# Mutations at a nanobody interface with PptA: what would you predict?

The target is phenylpyruvate tautomerase PptA from Actinomycetes, a member of the 4-oxalocrotonate tautomerase family.

Target sequence (possibly one domain of the protein): MSVSLYYTARRTAPLSGPESAAVARVVAARQASFPYEDEESLYVYDPRRAEPGTVLDGSTKMPFDPGRLLPVIAHVLDSVTELRRTLPDAEWHVHMDDLDIEWDGAKGYELPGMRDPDLAAAFAEADREGVEDASDGRATLGP

Starting nanobody, numbered sequentially along the chain: EVQLVESGGGLVQAGGSLRLSCVASGITLEDRLTAWYRQPPGNERDWVATIYRGTKLYADSVKGRFTVSRDNAKNTLYLQMNSLEPEDTATYYCWDFFSQIWGQGTLVTVSS

Folding the sequences together gives this model.
């Protein structure tokens, strides 16, 4: 069963030409920095097909690969954070299935534990070897 | 509504064993990143163990003594705790990463 990250920005006024260009630049840069060819990166839907009042809409399917889960979440949430800072006057809704992800003005969008490099590395090593007992005394998933 | 309910805590002598359970409702635990944390009296909540699909991770302090597992048919996460020590005394919580929901906790007291 897969989990997806969803991100939507709503605003009555459509994106201006400069706003559209800035969004396109962020999307291109984040997709180029995404490290996995066979996983979903930041994906913004065609704005010409958006519902009225939606200026940005997209989704990313989370990887089933344990070694990729946290890096993908962090990369995509960082990308959405940058998009929101490009369109700060829109109303944003970011959620992982039924969980709403709260905005923090300083930190942006984040989930507890998403940046733990030791945990991500331990998952990657354990998955490759099939070993159940990765030793990571520093893992700090949530709160 | 998503809920996680822990049970199985209690008073145990050092060297003893306990098994904790965390029953989930409103979500299906299969293929989810779920974890056990513990909060010793007067201290911060510390990570204990994580399971994601078939991969299990443990804090160094519990490795070799604790085992995390999941029964998908019962939608239940387990923590088997062996060779318990007084410093394992804490309230134990289960947690689901994708919903960010915590259980209410179950108290484990290990007497010397």
């Amino acid at each position: 069963m897969s989990v997806s990250l969803y991100y939507t920005a709503r605003r009555t006024a459509p994106l201006s030409g400069p706003e559209s260009a800035a969004v396109a630049r962020v999307v291109a840069a984040r997709q180029a920095s995404f490290p996995y060819e066979d996983e979903e990166s930041l994906y913004v839907y065609d704005p010409r097909r958006a519902e009225p009042g939606t200026v940005l809409d997209g989704s990313t399917k989370m990887p089933f690969d344990p070694g990729r889960l946290l890096p993908v979440i962090a990369h995509v949430l960082d990308s959405v954070t940058e998009l929101r800072r490009t369109l700060p006057d829109a109303e944003w809704h970011v959620h992982m299935d039924d969980l709403d992800i709260e905005w923090d003005g300083a930190k942006g969008y984040e989930l507890p534990g998403m940046r733990d490099p030791d945990l991500a590395a331990a998952f990657a090593e354990a998955d490759r070897e099939g070993v159940e007992d990765a030793s990571d005394g520093r893992a700090t998933l949530g709160p | 509504e998503v809920q996680l309910v822990e049970s199985g805590g209690g008073l145990v002598q050092a060297g003893g064993s306990l098994r904790l359970s965390c029953v989930a409702s409103g979500i299906t635990l299969e293929d989810r990143l779920t974890a056990w944390y513990r909060q010793p009296p007067g201290n911060e909540r510390d990570w204990v163990a994580t399971i994601y699909r078939g991969t299990k991770l443990y804090a160094d302090s519990v490795k070799g003594r604790f085992t995390v597992s999941r029964d998908n048919a019962k939608n239940t996460l387990y923590l088997q705790m062996n060779s318990l020590e007084p410093e394992d005394t804490a309230t134990y919580y289960c947690w689901d990463f994708f919903s960010q929901i915590w259980g209410q906790g179950t108290l484990v007291t290990v007497s010397s």

Every structure and every binding outcome here is computed, not measured, and any of them could be wrong.

## G54M

The first reference is the starting nanobody. Gly54 sits in CDR2 and has no steady contact with the target. G54M replaces it with a long, hydrophobic side chain. Would ordering G54M give me a better binder than I have now?

No, an equivalent binder is predicted, so the reference stays as it is. Met54 does reach the target, resting against Val131. That hydrophobic contact probably adds too little to matter, so a new contact is not automatically a gain.

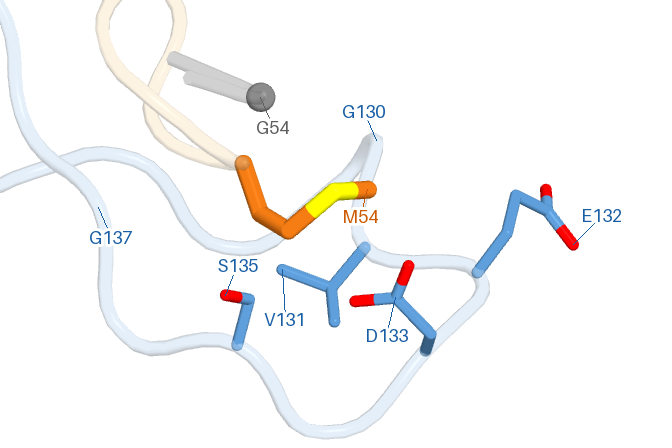
Close-up of G54M, with the old side chain in gray, the new one in orange and target residues including Val131 and Glu132 in blue. In every panel, a dashed line is a polar contact in that particular model; the text goes by what most predictions agree on, which may be fewer bonds.

## L33P/S99K

Two mutations arrive together. In CDR1, Leu33 lies against the target's Leu69 and Phe123, and L33P puts a proline there. In CDR3, Ser99 makes only a marginal contact with the target's Leu99, and S99K gives it a long, positively charged side chain. Could L33P/S99K boost the nanobody's affinity for the target?

No, the pair is predicted to weaken binding, and the reference is kept. The complex can't be modelled reliably with these mutations, so there are no new contacts to describe. Proline restricts the backbone and lysine brings a charge near a leucine. Either could be at fault, and this step can't separate them.

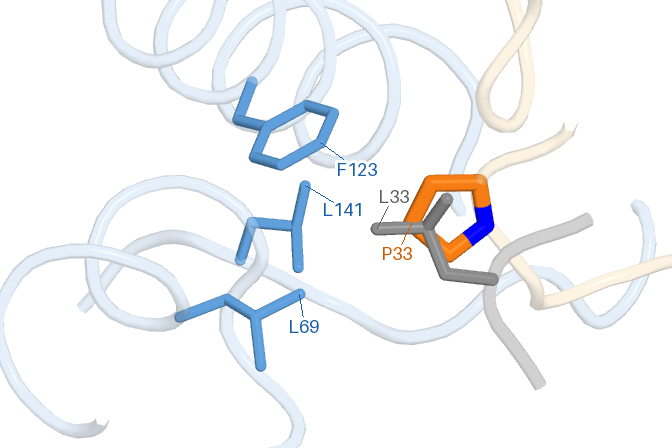
Close-up of L33P, with the target's Leu69, Phe123 and Leu141.

## R53S/S99P

Arg53, in CDR2, lies along the target's Phe64. R53S shortens it to a small polar side chain, while S99P places a proline at the CDR3 position that lightly touches the target's Leu99. Good or bad for binding: R53S/S99P?

Bad, according to the prediction, and the reference doesn't change. Again no dependable model of the complex emerges, so the new contacts are unknown. Serine is probably too short to cover Phe64 as arginine does, but the proline may be just as responsible.

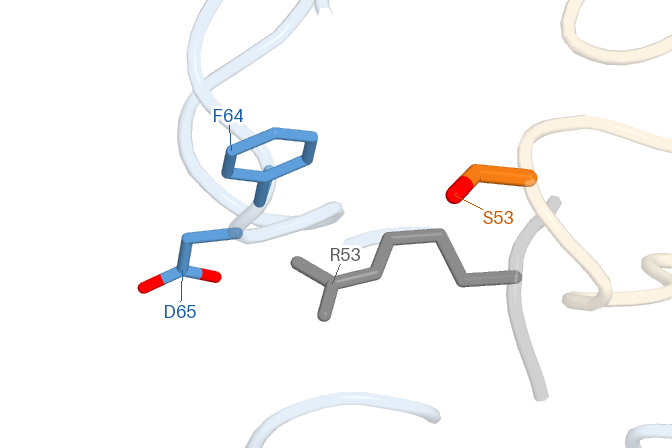
Close-up of R53S, with the target's Phe64 and Asp65.

## L57V

Leu57 is near the end of CDR2, against the target's Ala122 and Phe123. L57V keeps the side chain hydrophobic but makes it smaller. Would ordering L57V give me a better binder than I have now?

Yes, a much better binder is predicted, and the nanobody with Val57 becomes the reference. Val57 touches the same two residues, Ala122 and Phe123. The nanobody also shifts on the target, and the binder's Thr50 gains a contact with Leu119. The smaller side chain may allow a closer fit here.

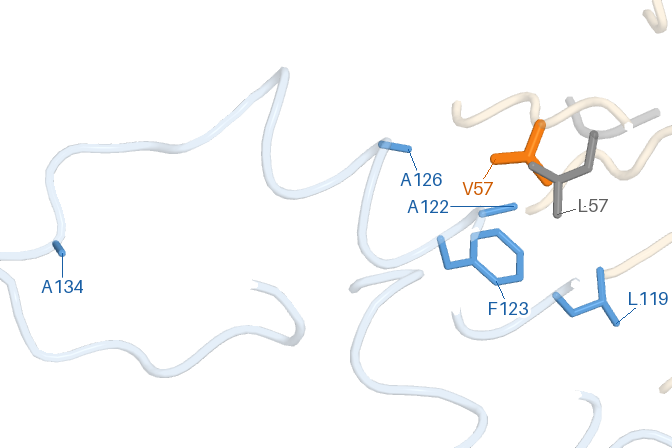
Close-up of L57V, with target residues including Leu119, Ala122 and Phe123.

## F97W

In the new reference, Phe97 of CDR3 touches the target's Leu70, Ile73, Leu111, Gly113 and Met114. F97W exchanges it for a larger aromatic side chain. Could F97W strengthen the nanobody's hold on the target?

No, it is predicted to weaken binding by a large margin, so the reference keeps Phe97. Trp97 is hardly short of contacts: it meets Leu69, Leu70, Ile73, Met96 and Leu111, and its side chain hydrogen-bonds to the backbone of Pro112. However, the nanobody shifts, and the binder's Gln100 loses its own hydrogen bond to that backbone. Tryptophan's bulk is the likely problem.

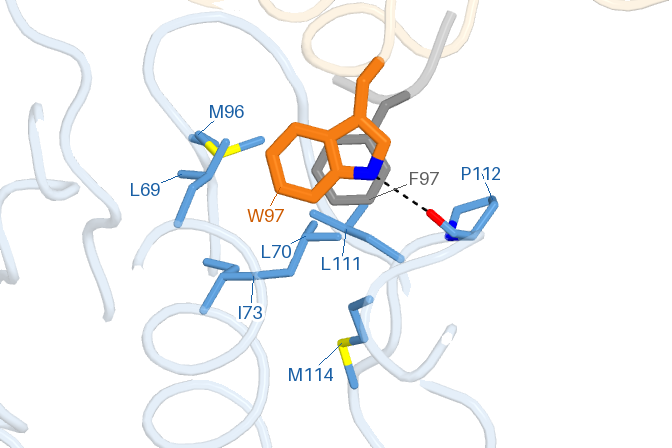
Close-up of F97W, with target residues including Leu70, Ile73, Leu111 and Pro112.

## F98L

Next to it in CDR3, Phe98 touches the target's Val3, Leu69 and Met96. F98L keeps the position hydrophobic but removes the aromatic ring. Good or bad for binding: F98L?

Bad, the prediction says, and the reference is retained. Leu98 reaches only Met96, and the binder's Gln100 loses its contact with the target's Leu99. The smaller leucine probably can't cover the surface that phenylalanine does.

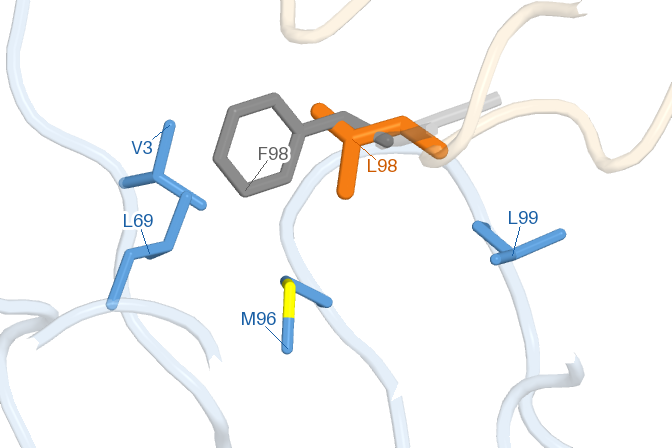
Close-up of F98L, with the target's Val3, Leu69, Met96 and Leu99.

## R32H

Arg32, in CDR1, has no steady contact with the target. R32H replaces this long, positively charged side chain with a shorter aromatic one. Would ordering R32H give me a better binder than I have now?

Yes, a better binder is predicted, and His32 joins Val57 in the reference. His32 itself only grazes the target's Val3. As the nanobody shifts, its Asp31 comes to rest on Met1 and its Phe98 gains Met62, while its Trp47 gives up Ala122. Histidine's smaller size may help this shift, though its own contact is too slight to explain the gain.

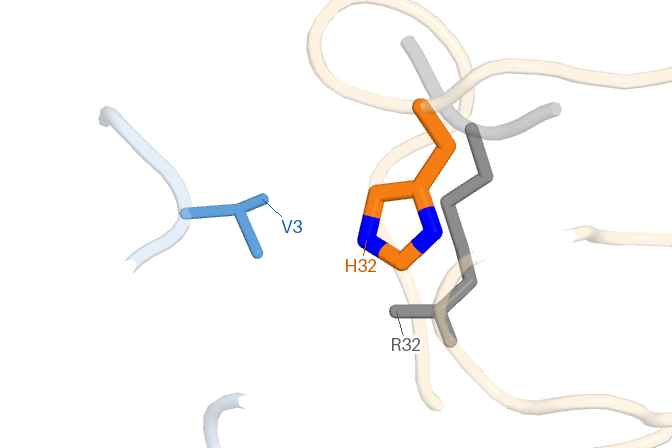
Close-up of R32H, with the target's Val3.

## R53W

Arg53 in CDR2 still lies along the target's Phe64. R53W puts a large aromatic side chain in its place. Could R53W improve binding to the target?

No, weaker binding is predicted, and Arg53 stays in the reference. Trp53 also touches Phe64, so the local contact survives. The nanobody shifts, however, and its neighboring Tyr52 loses the target's Phe123. Tryptophan's bulk may disturb the fit around it.

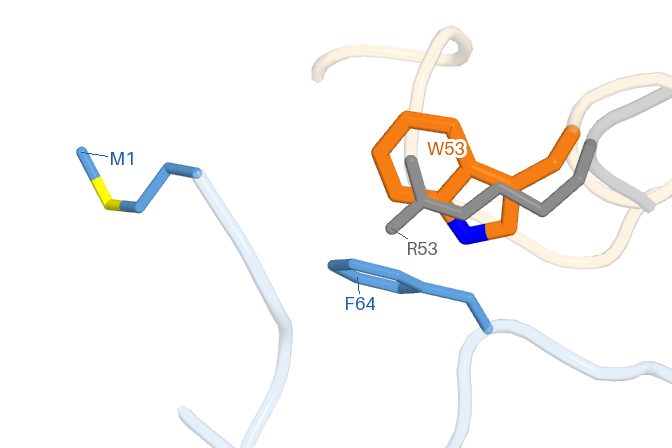
Close-up of R53W, with the target's Met1 and Phe64.

## S99F

Ser99 in CDR3 makes a marginal contact with the target's Leu99. S99F swaps the small polar side chain for a large aromatic one. Good or bad for binding: S99F?

Bad, by the prediction, and Ser99 remains in the reference. Phe99 lies against the target's Asp98 instead of Leu99, the nanobody shifts, and its Phe98 loses Met62. A hydrophobic ring beside a charged aspartate is probably a poor match.

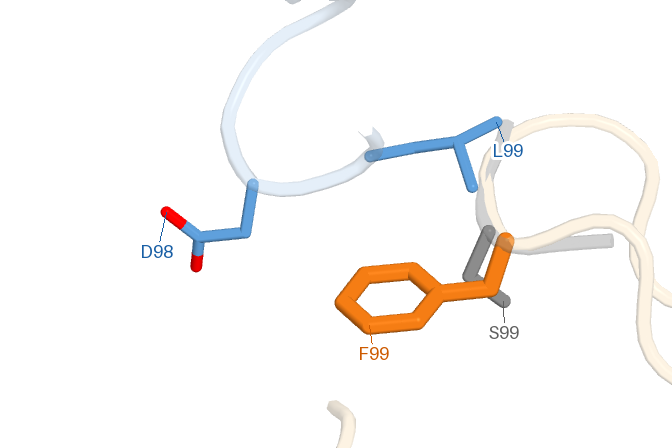
Close-up of S99F, with the target's Asp98 and Leu99.

## Y52A

Tyr52 in CDR2 is a busy residue. Its side chain hydrogen-bonds to the backbone of the target's Pro63 and also touches Phe64, Pro66, Leu69 and Phe123. Y52A cuts it back to a single methyl group. Would ordering Y52A give me a better binder than I have now?

No, a much worse binder is predicted, and the reference keeps Tyr52. Ala52 touches only Pro66. The nanobody shifts and finds some compensation: its Trp47 contacts Ala122, and its Lys63 forms a salt bridge with the target's Glu125. Its Phe98 loses Met62. The new contacts apparently can't replace tyrosine's ring and hydrogen bond.

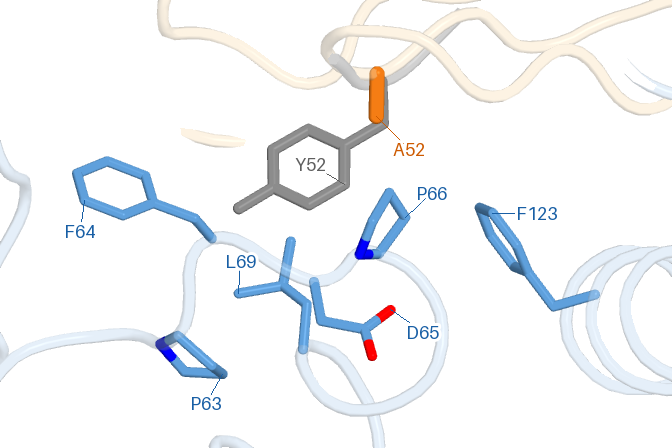
Close-up of Y52A, with target residues including Pro63, Phe64, Pro66, Leu69 and Phe123.

## R53M/F97L

This step changes two loops. In CDR2, R53M puts an uncharged, flexible side chain where Arg53 touches the target's Phe64. In CDR3, F97L puts a smaller hydrophobic one where Phe97 touches Leu70, Ile73, Leu111, Gly113 and Met114. Could R53M/F97L boost the nanobody's affinity?

Yes, the pair is predicted to strengthen binding, and both mutations enter the reference beside Val57 and His32. Met53 still touches Phe64, while Leu97 keeps only Leu111, so the contacts don't explain the gain. Methionine, long enough to reach Phe64 but uncharged, may suit that ring better than arginine, but the step doesn't show how much each mutation contributes.

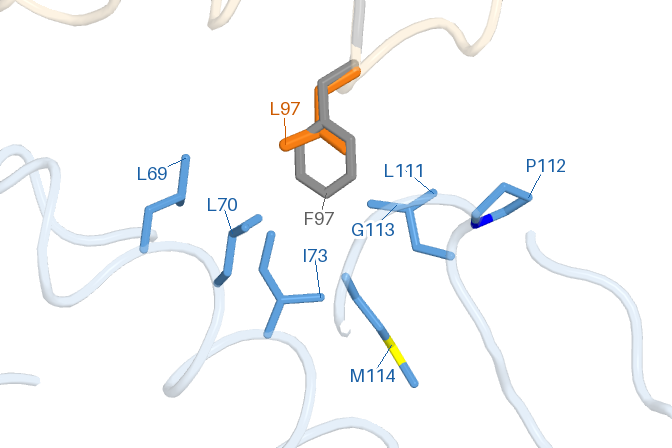
Close-up of F97L, with target residues including Leu70, Ile73, Leu111 and Met114.

## T55S/F98M

Thr55 in CDR2 touches the target's Pro66 and Phe123, and T55S removes its methyl group. Phe98 in CDR3 touches Val3, Leu69 and Met96, and F98M offers a flexible side chain instead of a ring. Good or bad for binding: T55S/F98M?

Bad, and by a large margin in the prediction, so the reference holds. Ser55 keeps Pro66 but loses Phe123, as might be expected without the methyl group. Met98 still reaches all three of its residues, so contacts alone don't show what it costs. The two effects can't be told apart.

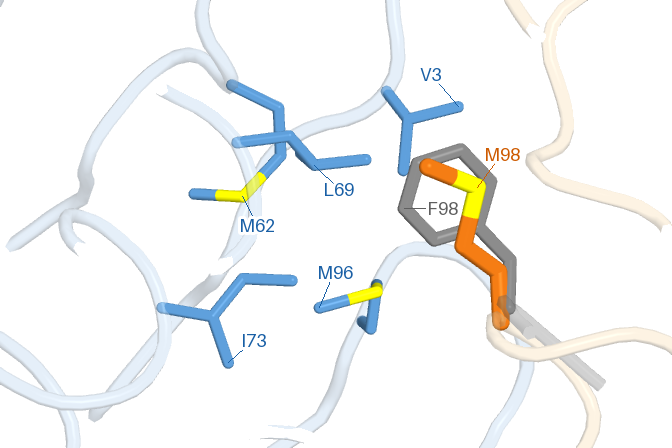
Close-up of F98M, with target residues including Val3, Leu69 and Met96.

## D31L

Asp31 in CDR1 rests against the target's Met1. D31L trades its negative charge for a hydrophobic side chain. Would ordering D31L give me a better binder than I have now?

No, a worse binder is predicted, and Asp31 stays in the reference. Leu31 keeps the contact with Met1, and the binder's Ser99 settles more firmly on the target's Leu99. In exchange, the binder's Leu97 loses Leu111 and its Gln100 loses Leu99. Those CDR3 losses may account for the result, though why a CDR1 mutation causes them isn't clear.

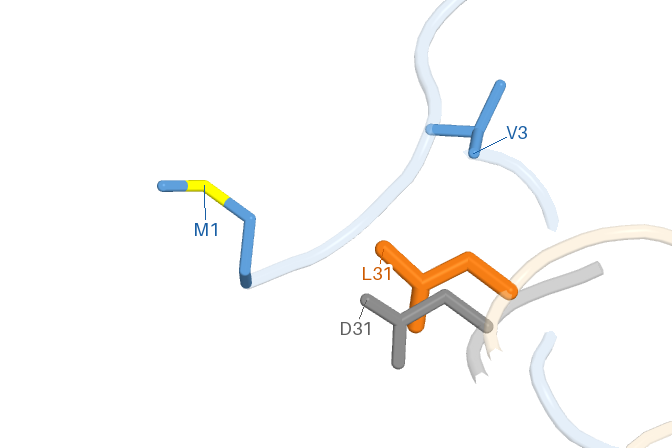
Close-up of D31L, with the target's Met1 and Val3.

## D31N/M53W

D31N removes the charge from the CDR1 residue that touches the target's Met1 but keeps it polar. M53W brings a large aromatic side chain to the CDR2 position where Met53 touches Phe64. Could D31N/M53W tighten binding?

No, much weaker binding is predicted for the pair, and the reference is unchanged. Asn31 hydrogen-bonds through its side chain to the backbone of Met1 and touches Val3, while Trp53 contacts both Met1 and Phe64. Yet the nanobody shifts and its Gln100 loses the target's Leu99. Tryptophan's bulk may again be the trouble, but the asparagine can't be cleared.

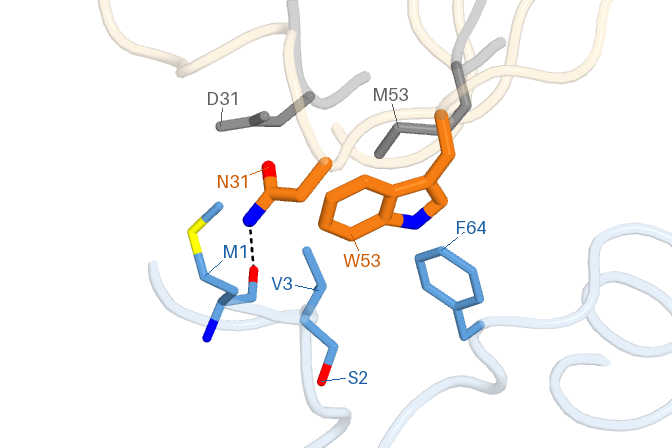
Close-up of D31N/M53W, with the target's Met1, Ser2, Val3 and Phe64.

## Y52H

Tyr52 still hydrogen-bonds to the backbone of the target's Pro63 and touches Phe64, Pro66, Leu69 and Phe123. Y52H substitutes a smaller, more polar ring. Good or bad for binding: Y52H?

Bad, with a large predicted loss, and Tyr52 stays. His52 touches only Pro66, and the hydrogen bond is gone. The nanobody shifts, and its Leu97 picks up Leu70, which doesn't make up the difference. Histidine is probably too small and too polar to serve this hydrophobic patch.

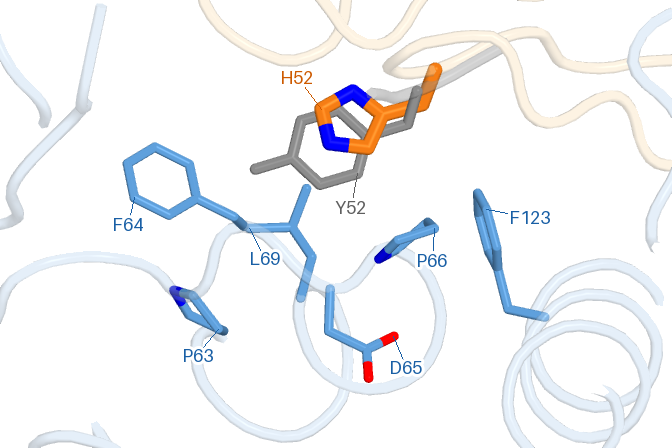
Close-up of Y52H, with target residues including Pro63, Phe64, Pro66, Leu69 and Phe123.

## L33Y/T55H

Leu33 in CDR1 touches the target's Leu69 and Phe123, and L33Y enlarges it to an aromatic side chain with a hydroxyl. Thr55 in CDR2 touches Pro66 and Phe123, and T55H enlarges it to a polar ring. Would ordering L33Y/T55H give me a better binder than I have now?

No, a much worse binder is predicted, and the reference stands. Tyr33 keeps both of its contacts, but His55 keeps only Pro66. The nanobody shifts: its Leu97 gains Leu70, while its Thr50 loses Leu119 and its Tyr52 loses Phe123. Two larger side chains probably crowd this area, and the blame can't be divided between them.

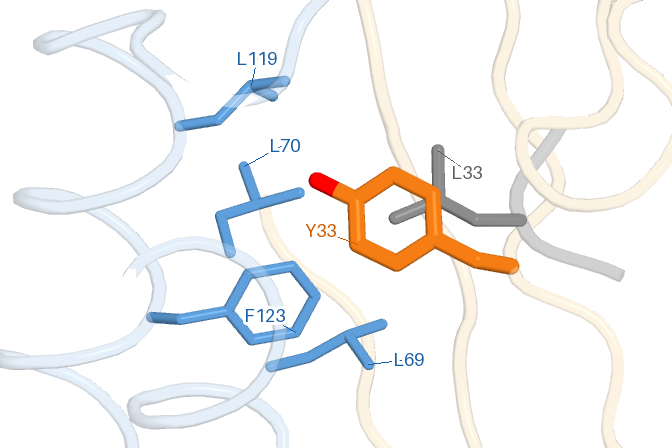
Close-up of L33Y, with the target's Leu69, Leu70, Leu119 and Phe123.

## F98W/S99G

Phe98 in CDR3 touches the target's Val3, Leu69 and Met96, and F98W enlarges the aromatic group. Beside it, S99G strips the side chain from Ser99, which lightly meets the target's Leu99. Could F98W/S99G boost binding to the target?

No, the pair is predicted to weaken binding substantially, and the reference is kept. Trp98 holds the same three contacts, and Gly99 still grazes Leu99. The binder's Ile27 gains Leu99 and its Trp95 gains Pro112, but its Gln100 loses both Leu99 and the hydrogen bond to Pro112's backbone. Tryptophan's size or glycine's flexibility could be behind this.

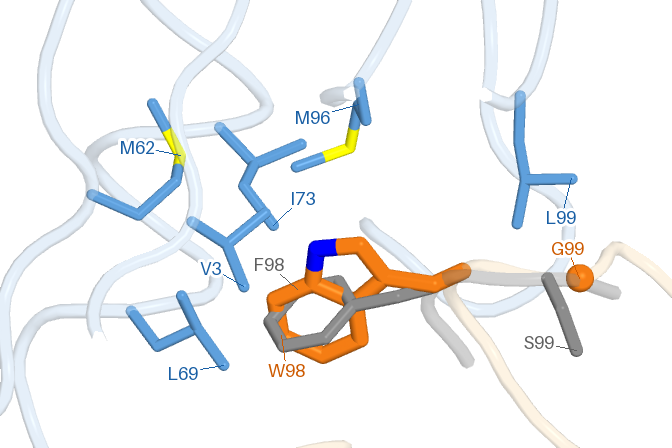
Close-up of F98W/S99G, with target residues including Val3, Leu69, Met96 and Leu99.

## The resulting design

The best design is the nanobody carrying R32H/L57V/R53M/F97L, which is predicted to bind far better than the starting one.

Its sequence: EVQLVESGGGLVQAGGSLRLSCVASGITLEDHLTAWYRQPPGNERDWVATIYMGTKVYADSVKGRFTVSRDNAKNTLYLQMNSLEPEDTATYYCWDLFSQIWGQGTLVTVSS

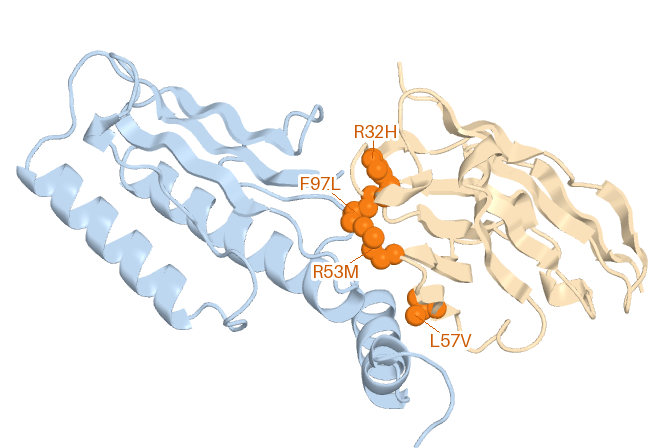
The whole complex, with the target in pale blue, the binder in pale orange, and the side chains that differ from the start as orange spheres.

## What this target wants from a binder

The predictions favor a binder that covers a largely hydrophobic surface with side chains of the right size. Tyr52 is the clearest anchor. It combines a ring with a hydrogen bond to Pro63's backbone, and both alanine and histidine are predicted to cost a great deal there.

Around the target's Phe123, the predictions favor a compact valine at 57. Leu33 and Thr55 also look worth keeping, although their replacements were only tried alongside other mutations. At 53, facing Phe64, a flexible, uncharged methionine is favored over tryptophan, with the caution that it arrived together with F97L.

In CDR3, position 98 favors phenylalanine, which meets Val3, Leu69 and Met96. Leucine alone is predicted to weaken binding, and so are the combinations that include methionine or tryptophan. Position 97 seems to want something smaller: tryptophan is strongly disfavored, while leucine belongs to a favorable pair. Ser99 is best left small and polar, since phenylalanine there is predicted to hurt. Gln100 deserves protection, because its contacts with Leu99 or Pro112 are lost in several of the variants predicted to be weaker.

In CDR1, histidine is favored over arginine at 32, and aspartate over leucine at 31.

Above all, the predictions favor avoiding extra bulk where the fit is already close, and not judging a mutation by its new contacts alone. Several variants gain contacts and are still predicted to bind less well.